# Swapping side chains on a minibinder for an RNase A-like domain

A tyrosine on one strand of the target marks this binding site, offering both a ring to pack against and a hydroxyl for hydrogen bonding. The target is an RNase A-like domain-containing protein from Enterobacterales, and the binder has 69 residues and three helices.

Target sequence: MTGGGLGVLLGAVETDNELLARFEQNKRLIMSSTFKNLNVAESVISRAIYYKRANIKSLLGGGNRGGRLTIVYPAGQEIGYGFSRGSTQRISMRSVRIVIELKEYNGKPYYILTAFPTP

Starting binder sequence: DEKEKKEFLKLFKETYKEIKKEFEELEKKLKKGKNKKDEEYYEALEQALAFQANPEEYAEIFIRILKKV

Structure prediction before any mutation:
Amino acid sequence: MTGGGLGVLLGAVETDNELLARFEQNKRLIMSSTFKNLNVAESVISRAIYYKRANIKSLLGGGNRGGRLTIVYPAGQEIGYGFSRGSTQRISMRSVRIVIELKEYNGKPYYILTAFPTP
Amino acid sequence: DEKEKKEFLKLFKETYKEIKKEFEELEKKLKKGKNKKDEEYYEALEQALAFQANPEEYAEIFIRILKKV
Repeated sequence: MTGGGLGVLLGAVETDNELLARFEQNKRLIMSSTFKNLNVAESVISRAIYYKRANIKSLLGGGNRGGRLTIVYPAGQEIGYGFSRGSTQRISMRSVRIVIELKEYNGKPYYILTAFPTP
Repeated sequence: DEKEKKEFLKLFKETYKEIKKEFEELEKKLKKGKNKKDEEYYEALEQALAFQANPEEYAEIFIRILKKV
């Protein structure tokens, strides 16, 4: 764990050991997941946000600034994998969950707070 | 592109305390009773805290995505 350093050294894609270690760091966490690689992450997140672009625009126009929007998007293929707490068996992940914060960022009316695969 | 990355990372770091505070408040609420909506939001906030471990590469991806959409 400590020898691999932080996930920072390996990029945004985590190893099995890093994913399993998150359960020790957070006792309430029931699932830990990662994208297959950064190219897949970028592709599927882009598609999900584009798919919801009208909804995001509507929320911004409706006075929802400062709020957060969760997008759940079925990718139609495996985009990552993860684990349930208490198991070391990989679970195929075929959807992405994205949280967008409806705050201005560098001239944009929102930014991506986080994204991760889900079953 | 490099300037945008630094500004994104600064914003991400500045909101970290807000996210952590909200995460702790939500955790207390969930102790009192389960709520599926709150559980899903808790997982999302935990993932946001985890991304602090490697914000640079996610920042690049998120910035590129925001330019497209």

Every structure here is predicted, and every outcome comes from scoring a modelled interface rather than from measurement.

## N54T + V69F

What happens when two loop residues change, through N54T + V69F? The mutant scores about level with the starting design, which stays in place. Binder N54 rests against target V8, whereas T54 only grazes target L6. At the binder's tip, F69 keeps valine's contacts with target I49 and Y50 and adds a backbone hydrogen bond to target K108. The binder also shifts position, with no net benefit.

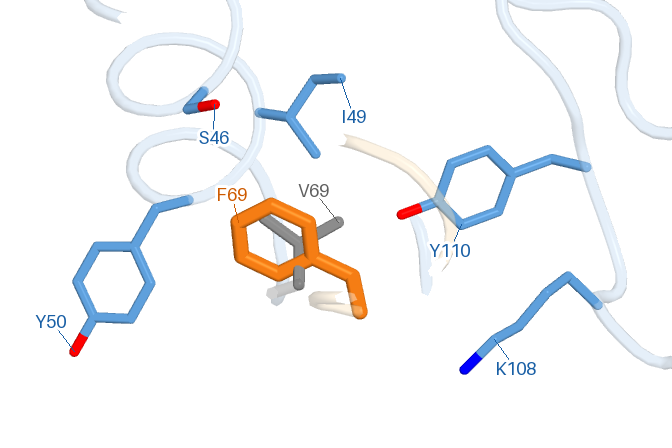
V69F, with the old side chain in gray, the new one in orange, and target residues including I49, Y50 and K108 in blue. These views use one predicted model apiece and draw its polar contacts as dashes; only those that persist from model to model count as bonds in the text.

## T15S

Does removing a methyl group with T15S matter? The mutant scores above the start and becomes the best design so far. In helix 1, binder T15 hardly reaches target Y111, the strand tyrosine, while S15 hydrogen-bonds to both Y111 and target E101. Both side chains carry a hydroxyl, but the unbranched serine is probably freer to aim it. Binder E18 also gains a salt bridge with target R68.

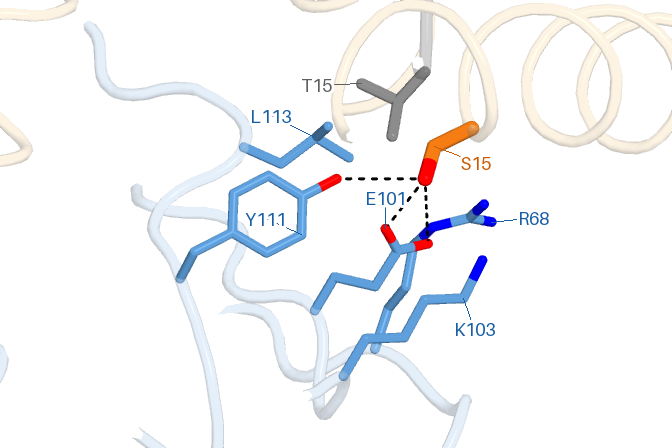
T15S beside target E101, K103 and Y111.

## I65H

How does I65H fare in helix 3? It is inferior by the score to the best design so far and is dropped. Binder I65 nestles among target E42, I45, S46 and I112. With histidine, the binder cannot be placed reliably, so the new contacts are unknown. A polar ring plausibly suits this partly hydrophobic patch less well than an aliphatic side chain.

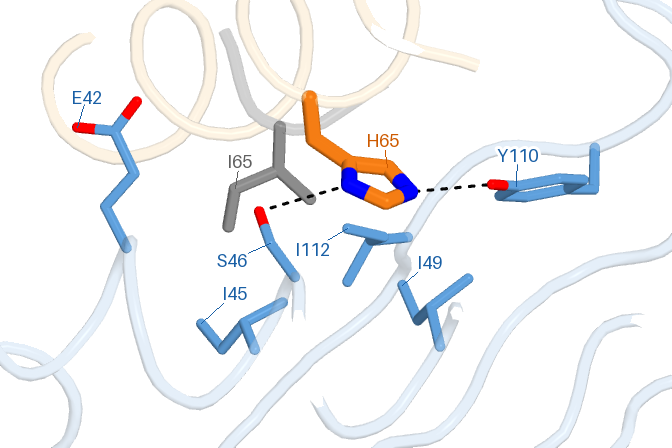
I65H among target E42, I45, S46 and I112.

## R64H

What does R64H do one position earlier? It scores much like the best design so far, and arginine stays. Binder R64 lies against target E42 and forms a salt bridge with it. H64 keeps the packing and offers a hydrogen bond instead, which appears to be an adequate substitute here.

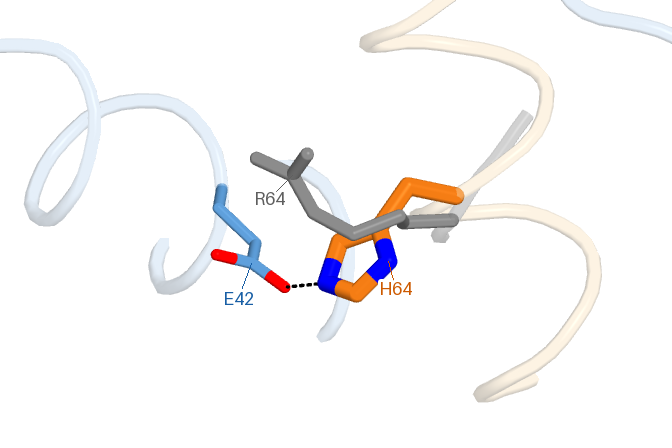
R64H next to target E42.

## F23V

What follows when F23V removes a ring from helix 1? This mutant is superior by the score and is carried forward. Binder F23 leans on target R28, which V23 only brushes. Elsewhere, binder Q47 takes over from binder E46 in contacting target L29, and binder E57 meets target L9. The smaller side chain may let the helices settle differently, but its own contacts do not explain the gain.

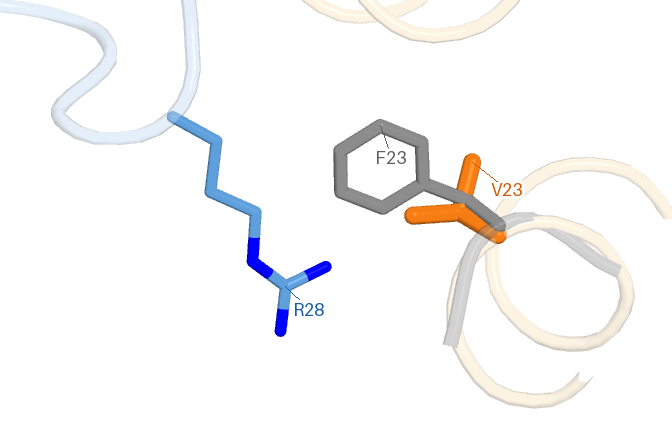
F23V with target R28.

## S15Y + E46N

How do S15Y + E46N act together? The pair scores below the best design so far, and neither swap is kept. Binder Y15 spreads over target E101, K103, Y111 and L113 but lacks serine's hydrogen bonds, and binder E18 loses its salt bridge to target K103. In helix 2, binder E46 packs against target R28, while N46 only skims that loop. Trading polar bonds for bulk may be the cost, though either swap could be responsible.

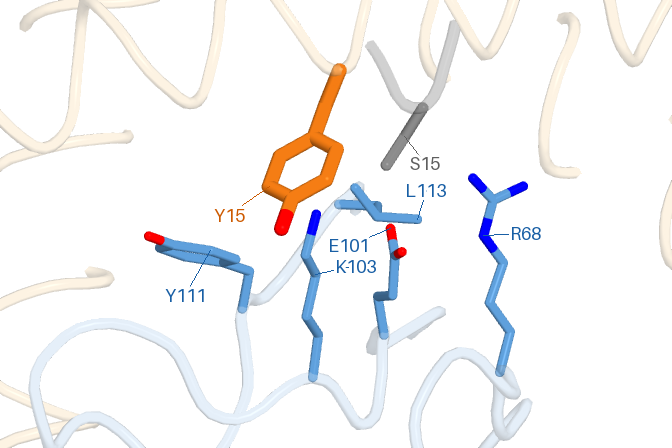
S15Y with target E101, K103, Y111 and L113.

## K68N

What is the effect of K68N, near the end of helix 3? The mutant is inferior by the score, so lysine remains. Binder K68 forms a salt bridge with target E42, whereas N68 makes no lasting contact with the target. Asparagine is shorter and neutral, and probably lacks both the reach and the charge to engage that glutamate.

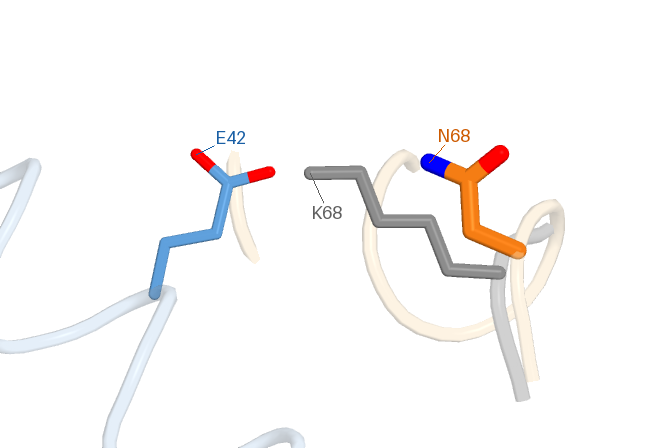
K68N with target E42.

## E46L + I65V

Where do E46L + I65V leave the binder? The mutant scores above the best design so far and replaces it. Binder L46 keeps glutamate's contact with target R28 and adds target L29, a natural partner for a nonpolar side chain. Binder V65, though smaller than isoleucine, still touches target E42, I45, S46 and I112.

New contacts also appear elsewhere, including a hydrogen bond from binder Y41 to target R68. Leucine's added packing is a plausible contributor, but neither swap is tested alone, so the credit belongs to the pair.

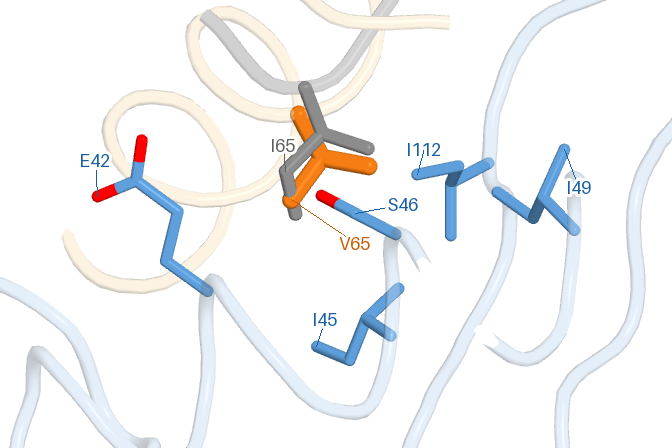
I65V among target E42, I45, S46 and I112.

## A50N

What comes of putting an amide into helix 2 with A50N? It scores below the best design so far and is set aside. Binder A50 lightly touches target N26, while N50 presses against target R22, and binder Q47 loses its contact with target L29. The larger, polar side chain may disturb the neighboring packing more than its new contact repays.

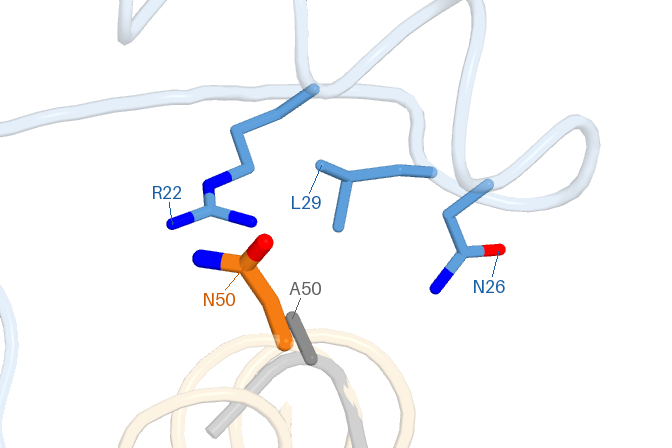
A50N near target R22, N26 and L29.

## F8Y + E24K

How does the design respond to F8Y + E24K, both in helix 1? The mutant is far superior by the score and becomes the best design so far. Binder Y8 keeps phenylalanine's packing against target Y105 and Y111 and adds a hydrogen bond to the backbone of target I112. Binder F12 also comes against target Y111.

Neither glutamate nor lysine at binder position 24 holds a steady target contact. That makes the tyrosine hydroxyl the more visible explanation, but an indirect effect of the charge reversal cannot be excluded.

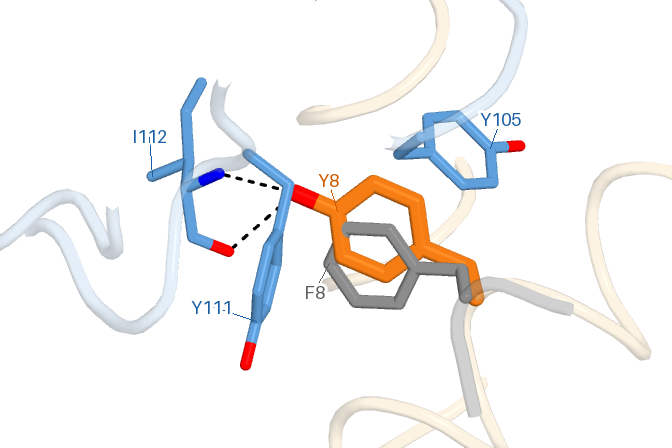
F8Y beside target Y105, Y111 and I112.

## K68R

Does the kind of positive side chain matter, as in K68R? The mutant scores on a par with the best design so far, which keeps its lysine. Binder R68 preserves the salt bridge to target E42 and also packs against it. Taken with K68N, this suggests that a long, positive side chain is what counts here.

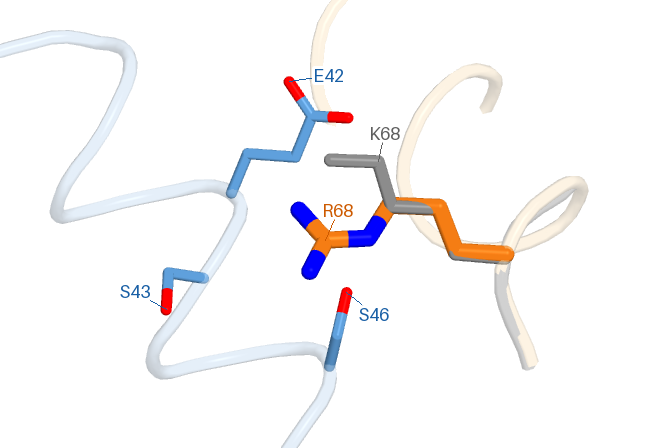
K68R near target E42, S43 and S46.

## Y16M

What does Y16M change in helix 1? The score is about the same, and the swap is not kept. Binder Y16 has no persistent target partner, while the flexible M16 reaches target L113. Binder I19 gains contact with target R68, but binder F12 loses target Y111, so the gains and losses may cancel.

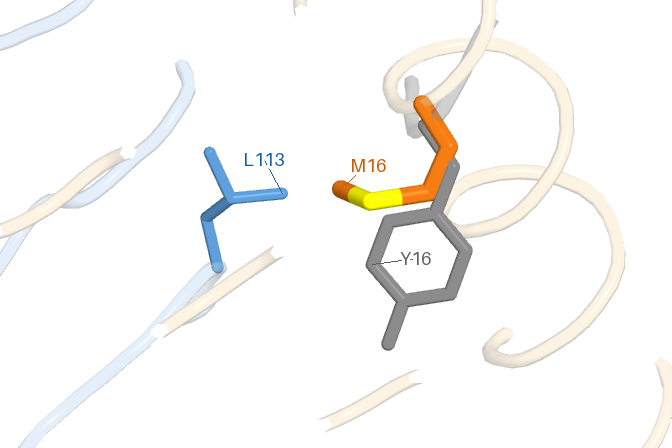
Y16M with target L113.

## Y16M + Y58N

What if the same swap comes with one in helix 3, as Y16M + Y58N? This mutant also scores level with the best design so far, and both tyrosines stay. Binder M16 again meets target L113. Binder Y58 only grazes target R22, and N58 only grazes target G11. Since Y16M alone is neutral too, position 58 seems to contribute little in this setting.

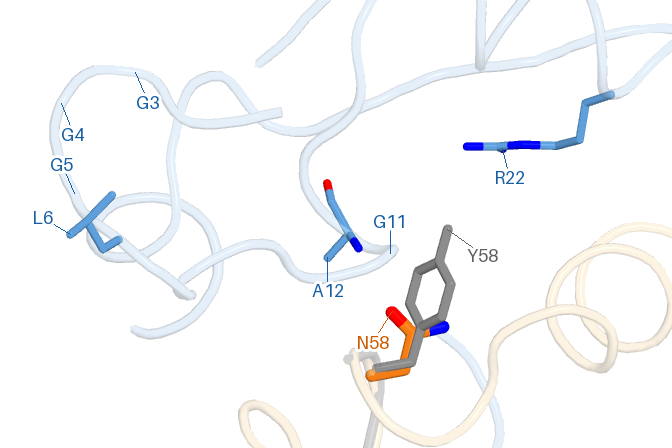
Y58N with target residues including G11, A12 and R22.

## E43V + L66H

What is the result of E43V + L66H, in helices 2 and 3? The mutant scores far below the best design so far and is discarded. Binder position 43 contacts target I30 as either glutamate or valine. Binder L66 sits against target Y105, Y110, Y111 and I112. H66 keeps the tyrosines and gains hydrogen bonds involving target K108 and Y110, but loses I112.

Nearby, binder I63 leaves target Y105, and binder V69 loses its backbone hydrogen bond to target K108. A polar ring in a hydrophobic cluster is a likely cause of the drop, although E43V may share the blame.

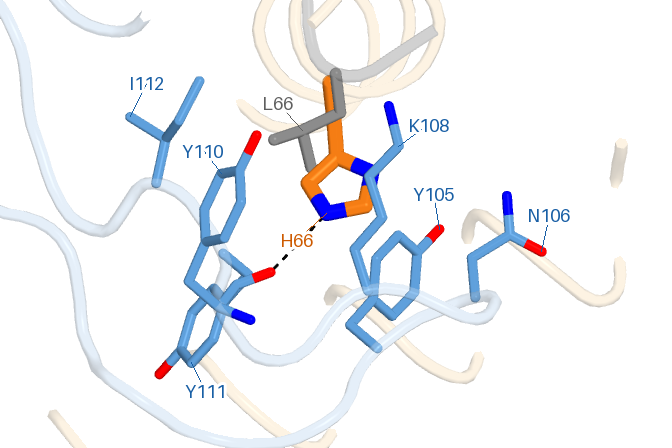
L66H among target Y105, K108, Y110, Y111 and I112.

## F51N

How does trading a ring for an amide with F51N turn out? The mutant roughly ties with the best design so far, and phenylalanine is retained. In helix 2, binder F51 rests on target T114, whereas N51 hydrogen-bonds to target R22 and T114. Polar bonds apparently stand in for packing at this spot.

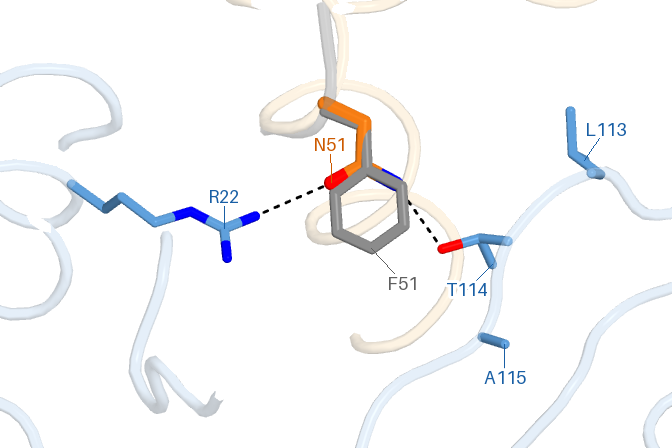
F51N near target R22, T114 and A115.

## L49F

What does the bulkier side chain of L49F do in helix 2? The mutant is inferior by the score, so leucine stays. Neither residue at binder position 49 engages the target consistently, yet binder Q47 loses its packing against target L29. The effect is presumably indirect, and the contacts do not settle its cause.

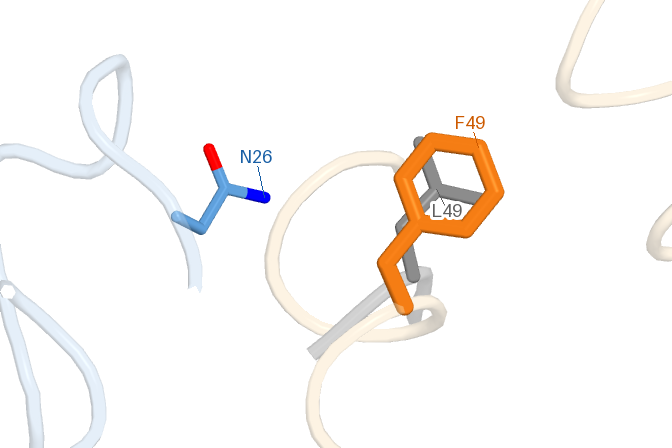
L49F with target N26.

## F8Y + T15S + F23V + E24K + E46L + I65V

The best design overall carries these six swaps. It scores far above the start, and its interface is predicted with confidence.

Final binder sequence: DEKEKKEYLKLFKESYKEIKKEVKELEKKLKKGKNKKDEEYYEALLQALAFQANPEEYAEIFIRVLKKV

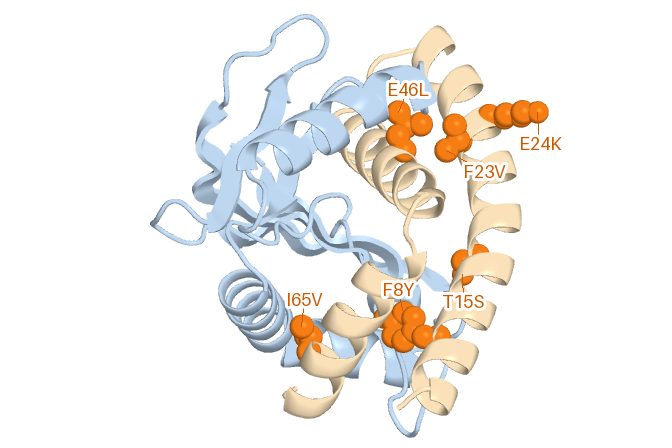
The whole final complex, with the target in pale blue, the binder in pale orange and the side chains that differ from the start as orange spheres.

## What this target wants from a binder

Around target Y111, the predictions favor hydrophobic packing combined with well-placed hydroxyls. Binder Y8, L11, F12 and L66 supply the packing, Y8 also bonds to the backbone of target I112, and a small serine at binder position 15 links target E101 and Y111.

Along the target helix bearing E42, they favor an aliphatic residue at binder position 65 and lysine or arginine at 68, while 64 accepts arginine or histidine. Near target R28 and L29, the preferred design has valine at binder position 23 and leucine at 46, with binder Q47 lying against L29.

The predictions argue against histidine at binder position 65, asparagine at 50 or 68, and phenylalanine at 49. Tyrosine at 15 and histidine at 66 also look unfavorable, though each appears only in a paired swap. Added contacts alone do not promise stronger predicted binding, especially when they displace existing packing, hydrogen bonds or salt bridges.